Substitutions in a minibinder against a Cetobacterium DUF3168 protein

The target was a DUF3168 domain-containing protein from Cetobacterium.

Target sequence: MIKEIAKLLNESELGYLASLGYSSEKSEGIFILDTNSQGVTNTSIEDSIQILVQVNDLVMDPYLKAKEISERIISILKEETGAYQVRSRYVGANSTLQIFSINFKIGGVR

Starting binder sequence: GKVYVGGENGVIASLIIGKYSVDVWKDEDDGNFYLEYMYNLIELADEPAPKEIAEKVKKAYEAKDEEAFLKIMEENKELLLKLAEEAYKKKLQ

Modelled complex:
């Protein structure tokens, strides 16, 4: 599931590489994690997915850029996937990055 | 711990204590209020808000009363932190 989301985001010309896992809190990029998987029925599961959008403070208007990328990702998720319970929050800045978190659920089959 | 009111795309209020955070958000499809627990930016779990908290949050939400959200989060901060810590322990299992 997260591989398909990464491919979709990388094809969407967002300006940053979407990759699996959270490799560094100090690197700009789009990071996709599956944080939980639960059985809903005998044959269906629900995955909880988190996407972290990190934009370097050295770019022009880094908060606005991170926000715009996050809004585009949310639009792509709602239009191109079966994502539901989609929510996001500005999680703040560390020393060099503006960071947004996008959280959602997606259904699948065991 | 800091309480923030107002969010983006469904998050209504956040309580931040150390590396733990608890977000309150509303699912527009089912109308229910949920708690989302995080540690160091990473999601631990989410679940429907406990009935007492959900009822208070619903009233504040319908009244558009931001000060009420601050009070609800502050009044329940020890419970919310305990729930977030429990979610962290479950994640480690």
């Amino acid at each position: 599931m997260i591989k398909e989301i990464a491919k979709l985001l990388n094809e969407s010309e967002l300006g940053y590489l979407a990759s699996l896992g959270y490799s560094s809190e100090k690197s700009e990029g789009i990071f996709i994690l599956d944080t939980n998987s639960q059985g809903v029925t005998n044959t269906s599961i629900e995955d909880s997915i988190q996407i972290l959008v990190q934009v370097n403070d050295l770019v022009m208007d880094p908060y606005l850029k991170a926000k715009e990328i996050s809004e585009r990702i949310i639009s792509i998720l709602k239009e191109e996937t079966g994502a539901y319970q989609v929510r996001s929050r500005y999680v703040g800045a560390n020393s060099t990055l503006q960071i947004f978190s996008i959280n959602f659920k997606i259904g699948g089959v065991r | 711990g800091k309480v923030y009111v107002g969010g983006e795309n469904g998050v209504i209020a956040s309580l931040i204590i150390g590396k733990y955070s608890v977000d309150v958000w509303k699912d527009e499809d089912d109308g229910n209020f949920y708690l989302e627990y995080m540690y160091n930016l990473i999601e631990l779990a989410d679940e429907p808000a406990p009935k007492e908290i959900a009822e208070k949050v619903k009233k504040a939400y319908e009244a558009k009363d931001e000060e009420a959200f601050l009070k609800i989060m502050e009044e329940n901060k020890e419970l919310l932190l305990k729930l977030a810590e429990e979610a962290y322990k479950k994640k480690l299992q």

Nothing was measured experimentally; all structures and effects on binding were computed.

In round 1, I42S+E43H was predicted to loosen the binder's hold relative to the starting design. In strand 5, I42 had only grazed the target, while E43 had formed a salt bridge with target R87 and hydrogen bonds with target T35, Q50 and N103. The variant could not be placed reliably, and the loss could not be assigned to either substitution.

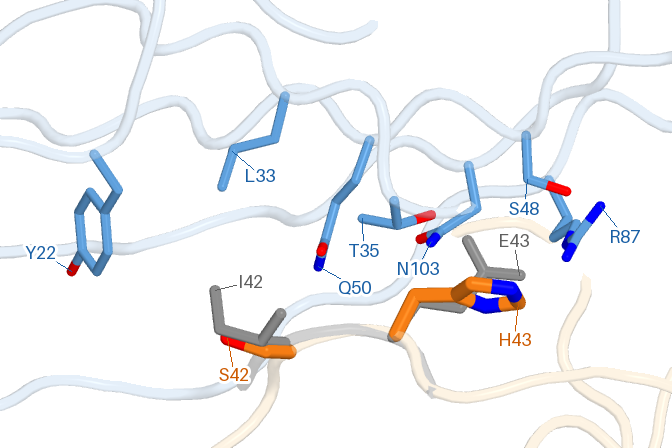
I42S+E43H is laid onto the earlier pose, with old side chains gray, new ones orange and target residues, including T35, Q50, R87 and N103, blue. Here and below, any dashes link polar atoms that lie close in one sampled model; the discussion ignores those that don't recur across predictions.

In round 2, the modelled effect of E43D on binding was about neutral. The shorter acid lost the bonds to target T35, R87 and N103, but kept the backbone bond to target Q50 and rested against T35 and Q50. This suggested that the glutamate's polar contacts brought little net benefit. The starting sequence remained the working design.

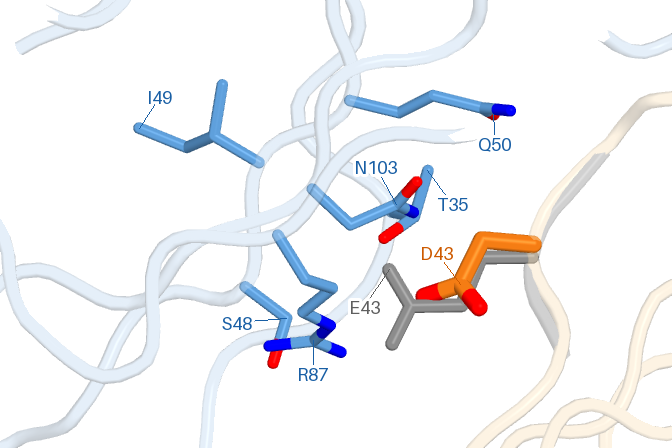
E43D is shown with target T35, Q50, R87 and N103.

Round 3 introduced E36Y in strand 4, and the predicted hold was looser. E36 had paired with target R87 and hydrogen-bonded to target N103, whereas the tyrosine variant had no dependable pose. Either lost charge or added bulk could have been responsible.

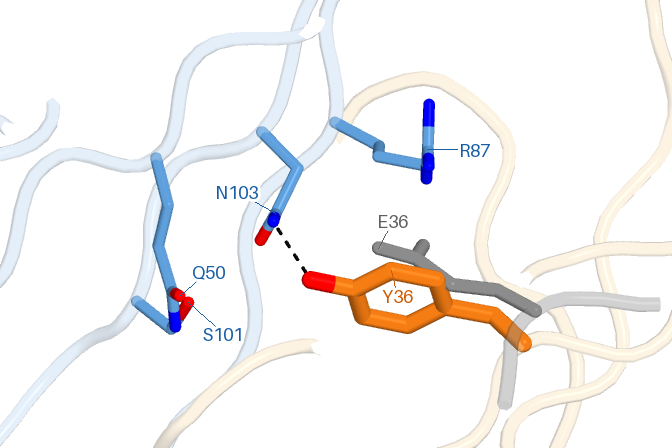
E36Y is shown with target Q50, R87, S101 and N103.

For E43L, in round 4, the computed verdict was strongly favorable. Leucine gave up the glutamate's side-chain bonds, kept the backbone bond to target Q50 and packed against target Q50 and N103. Binder E36 also shifted its packing from target N103 to R87. Although these neighbors were polar, their carbon atoms apparently offered a good surface for leucine, which is easier to bury than a charge. E43L entered the working design.

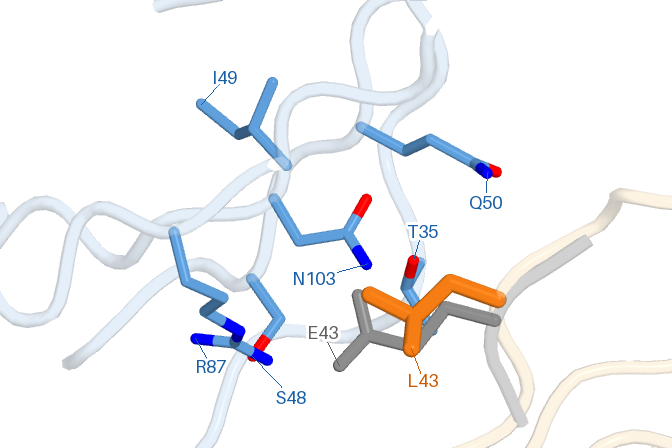
E43L is shown with target T35, Q50, R87 and N103.

With the loop substitutions G10N+L41N in round 5, the hold was expected to tighten. G10 had lacked a steady contact, but N10 hydrogen-bonded to the backbone of target V86. N41, like the leucine before it, contacted target Q50 and V91. Binder N9 traded a hydrogen bond to target S88 for one to V86, binder E8 gained one to target Y63, and binder K91 lost one to target T35. Both substitutions were carried forward, their separate contributions unresolved.

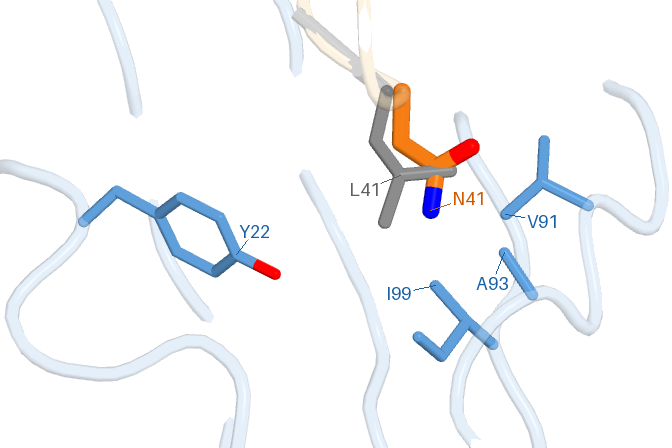
L41N is shown with target Y22, V91, A93 and I99.

In round 6, the predicted effect of L43F was negative. Phenylalanine retained leucine's contacts with target T35 and Q50 but not N103, and binder N9 lost its bonds to target V86 and S88. The rigid ring probably fitted less well, and leucine was kept.

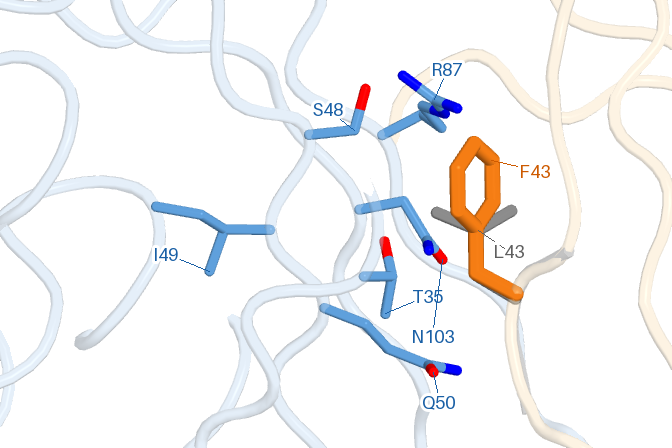
L43F is shown with target T35, Q50, R87 and N103.

Round 7 brought E36S, and the modelled hold was much looser. Serine made only a hydrogen bond to target R87 in place of the salt bridge, and no longer reached target N103. Other losses included the salt bridge from binder D46 to target K105. Together with E36Y, this pointed to a need for negative charge at position 36.

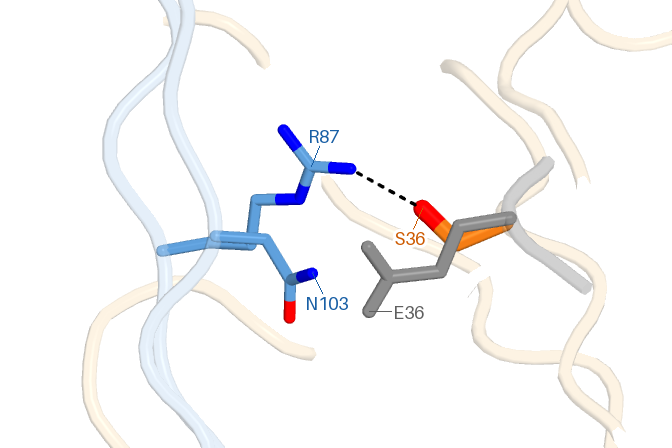
E36S is shown with target R87 and N103.

For D23I in strand 3, tested in round 8, the computed verdict was strongly unfavorable. D23 had lain against target R89 and formed a salt bridge with it, and no reliable pose emerged with isoleucine. Depriving the arginine of its acidic partner was a likely cause.

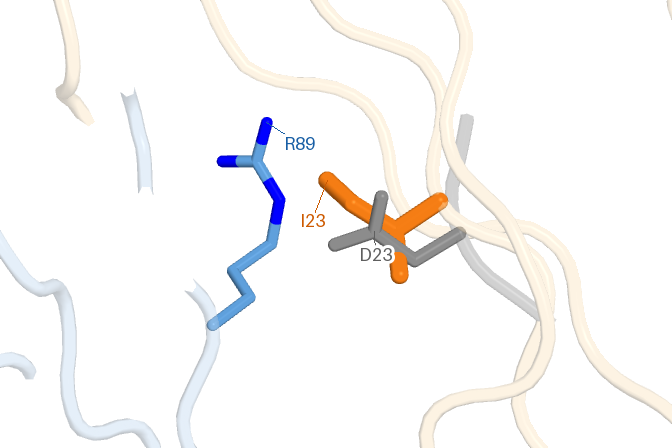
D23I is shown with target R89.

With N9P in round 9, the hold was predicted to loosen sharply. N9 had touched target I74 and bonded to the backbone of target V86 and S88, whereas proline merely rested on target R87. Binder E8 and N10 also lost hydrogen bonds. Proline lacks a backbone NH and restricts the chain, which probably disrupted the loop's pairing with the target strand.

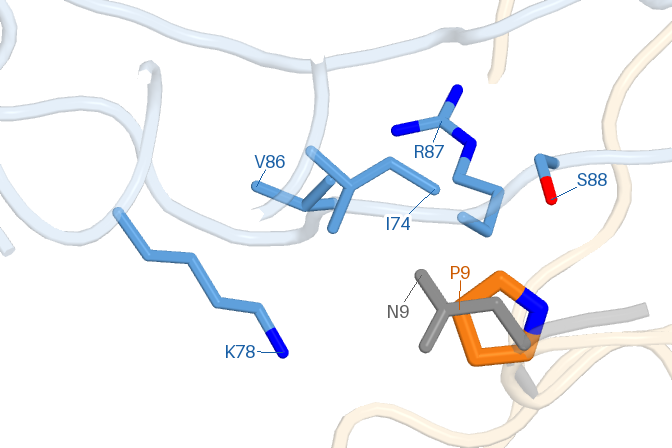
N9P is shown with target I74, V86, R87 and S88.

In round 10, the computed effect of E28Q was roughly neutral. This loop glutamate had only brushed target K78, and glutamine found no lasting partner. Gains elsewhere, including binder Y4 against target R89, may have offset lost hydrogen bonds such as those of binder E8 and N10. The substitution was not retained.

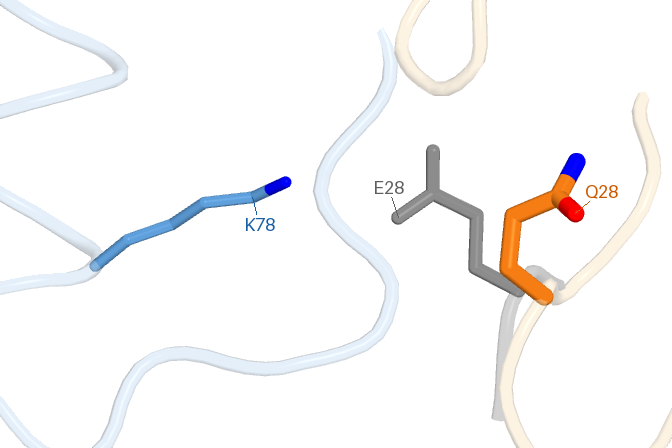
E28Q is shown with target K78.

Round 11 introduced E36D, and the predicted hold was tighter. Aspartate no longer packed against target R87 but preserved the salt bridge to it and the hydrogen bond to target N103. Binder E8 and S14 gained packing on target S88 and R89, respectively, and binder K91 regained its bond to target T35, although E8 lost its bond to target Y63. The shorter acid may have let the surfaces settle closer, and it joined the working design.

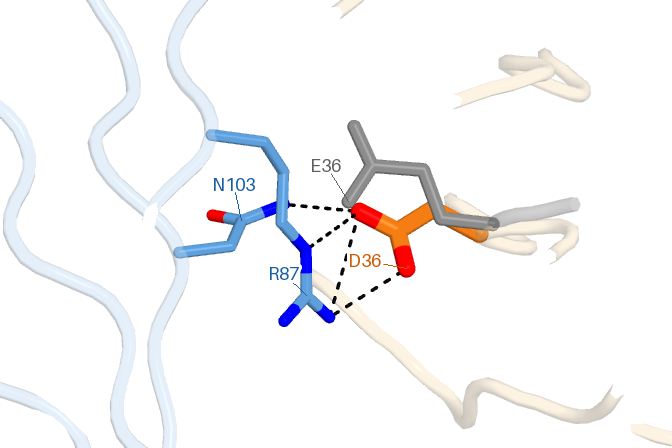
E36D is shown with target R87 and N103.

For L43T, in round 12, the modelled verdict was unfavorable. Threonine replaced leucine's packing on target Q50 and N103 with hydrogen bonds, and binder E8 lost contacts with target K67 and S88. Well-fitted nonpolar packing again seemed more valuable here than polar bonding.

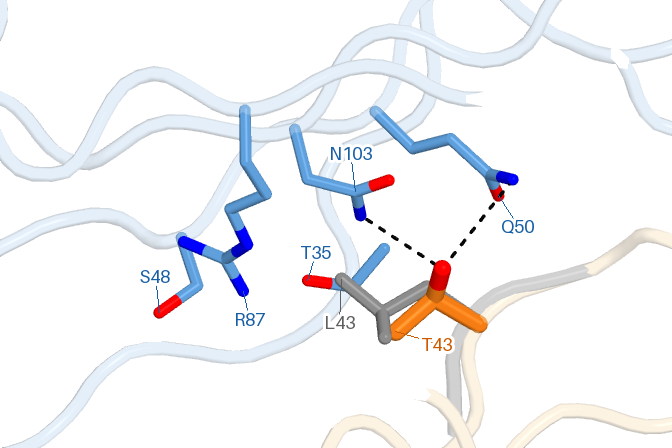
L43T is shown with target T35, Q50, R87 and N103.

With N9Q in round 13, the hold was expected to tighten. In the working design at that point, N9 contacted only target I74. The longer glutamine lay along target V86, R87 and S88 and made a backbone-to-backbone hydrogen bond with S88, plausibly seating the loop more fully on that strand. N9Q was carried forward.

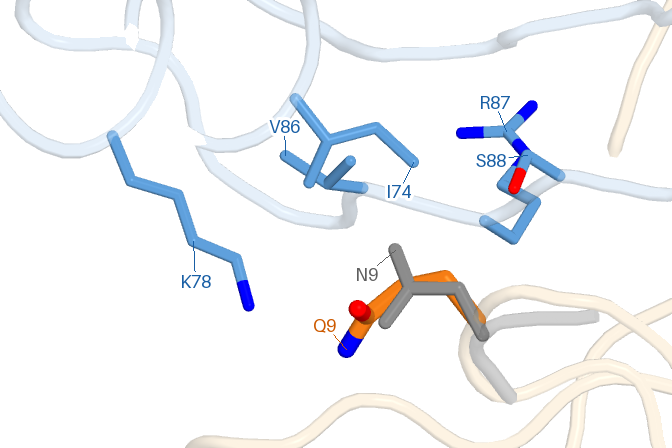
N9Q is shown with target I74, V86, R87 and S88.

In round 14, the predicted effect of D23Y was negative. Tyrosine still packed against target R89 but could not form the salt bridge. That arginine gained contacts with binder D36 and M38 while losing those with binder S14. As with D23I, an uncharged side chain appeared unable to replace the acid.

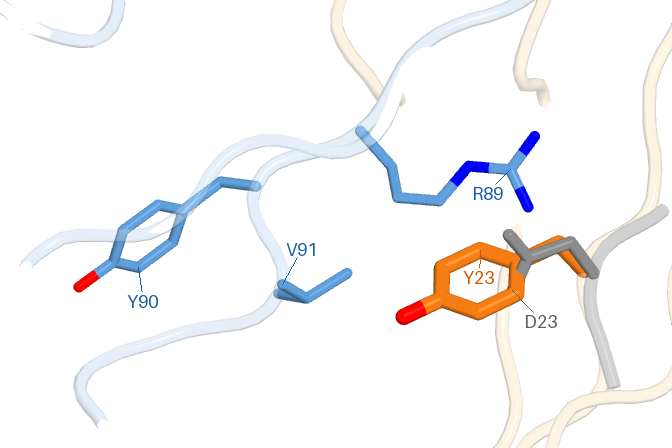
D23Y is shown with target R89, Y90 and V91.

Round 15 brought N10L, and the computed hold was much looser. N10 had bonded to the backbone of target V86 and leaned on target R87, but leucine only skimmed target S88. Binder E8 also lost contact with target S88 and F100, suggesting that the asparagine's amide had helped anchor the whole loop.

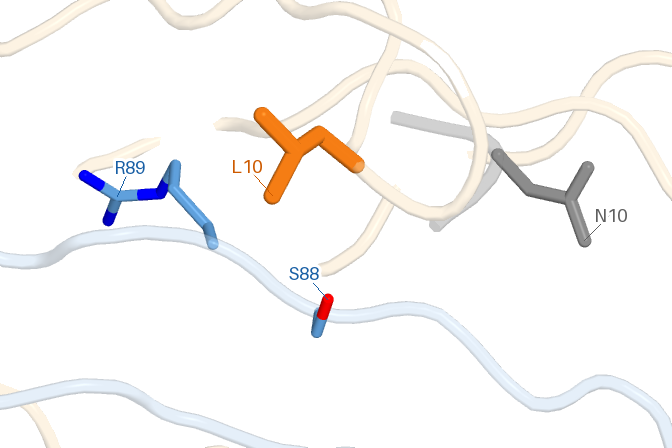
N10L is shown with target S88 and R89, with the old binder laid onto the new pose.

For L44G in strand 5, tested in round 16, the predicted verdict was strongly unfavorable. Leucine had scarcely contacted target T35, and glycine scarcely contacted target T35 and N36, so direct contacts did not explain the result. Glycine may have destabilized the strand, and binder E8 again lost contact with target S88 and F100.

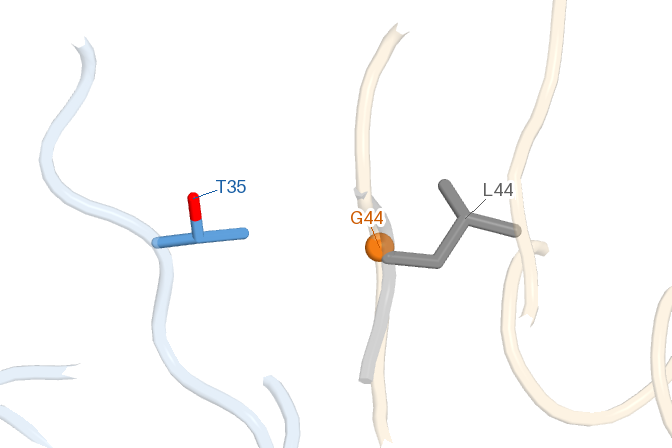
L44G is shown with target T35.

With N10Y in round 17, the hold was predicted to loosen. Tyrosine lost the asparagine's contacts with target V86 and R87 and only grazed target S88, while binder E8 lost contacts as it had with N10L. A large side chain, even one able to hydrogen-bond, seemed a poor replacement for the small amide.

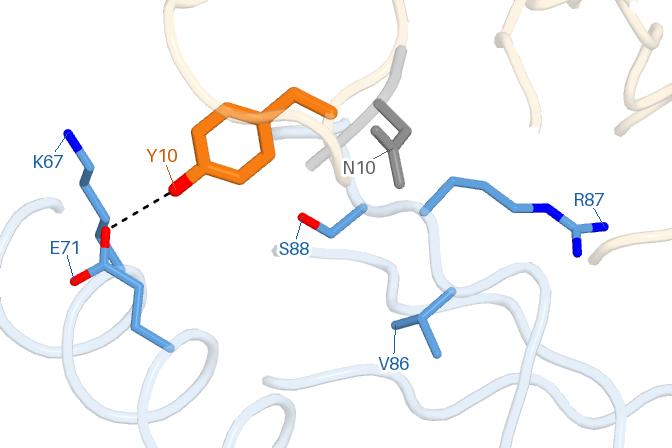
N10Y is shown with target K67, E71, V86, R87 and S88.

The best design overall carried N9Q+G10N+E36D+L41N+E43L. It had a confidently modelled interface and was predicted to bind far better than the starting design.

Final binder sequence: GKVYVGGEQNVIASLIIGKYSVDVWKDEDDGNFYLDYMYNNILLADEPAPKEIAEKVKKAYEAKDEEAFLKIMEENKELLLKLAEEAYKKKLQ

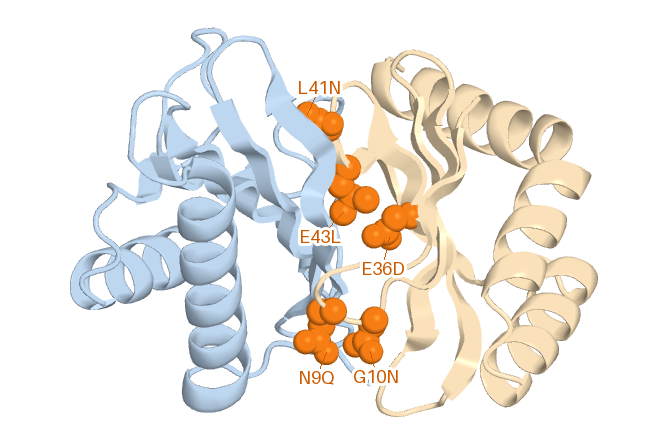
The final complex is shown with the target pale blue, the binder pale orange and the side chains that differ from the start as orange spheres.

Overall, the predictions favored acids facing the target's basic strand residues: binder D23 against target R89, and binder D36, preferred over glutamate, against target R87 and N103. Binder D46 paired with target R87 and K105, and binder V11 and W25 packed against R87, although these positions were never varied. At binder position 43, the preference was for a medium-sized aliphatic side chain against target T35, Q50 and N103. In the binder loop, Q9 and N10 were favored along target V86 to S88, where they bonded to the backbone. The predictions argued against uncharged residues at binder positions 23 and 36, acids, threonine or phenylalanine in place of L43, proline at 9, bulky side chains at 10 and glycine at 44.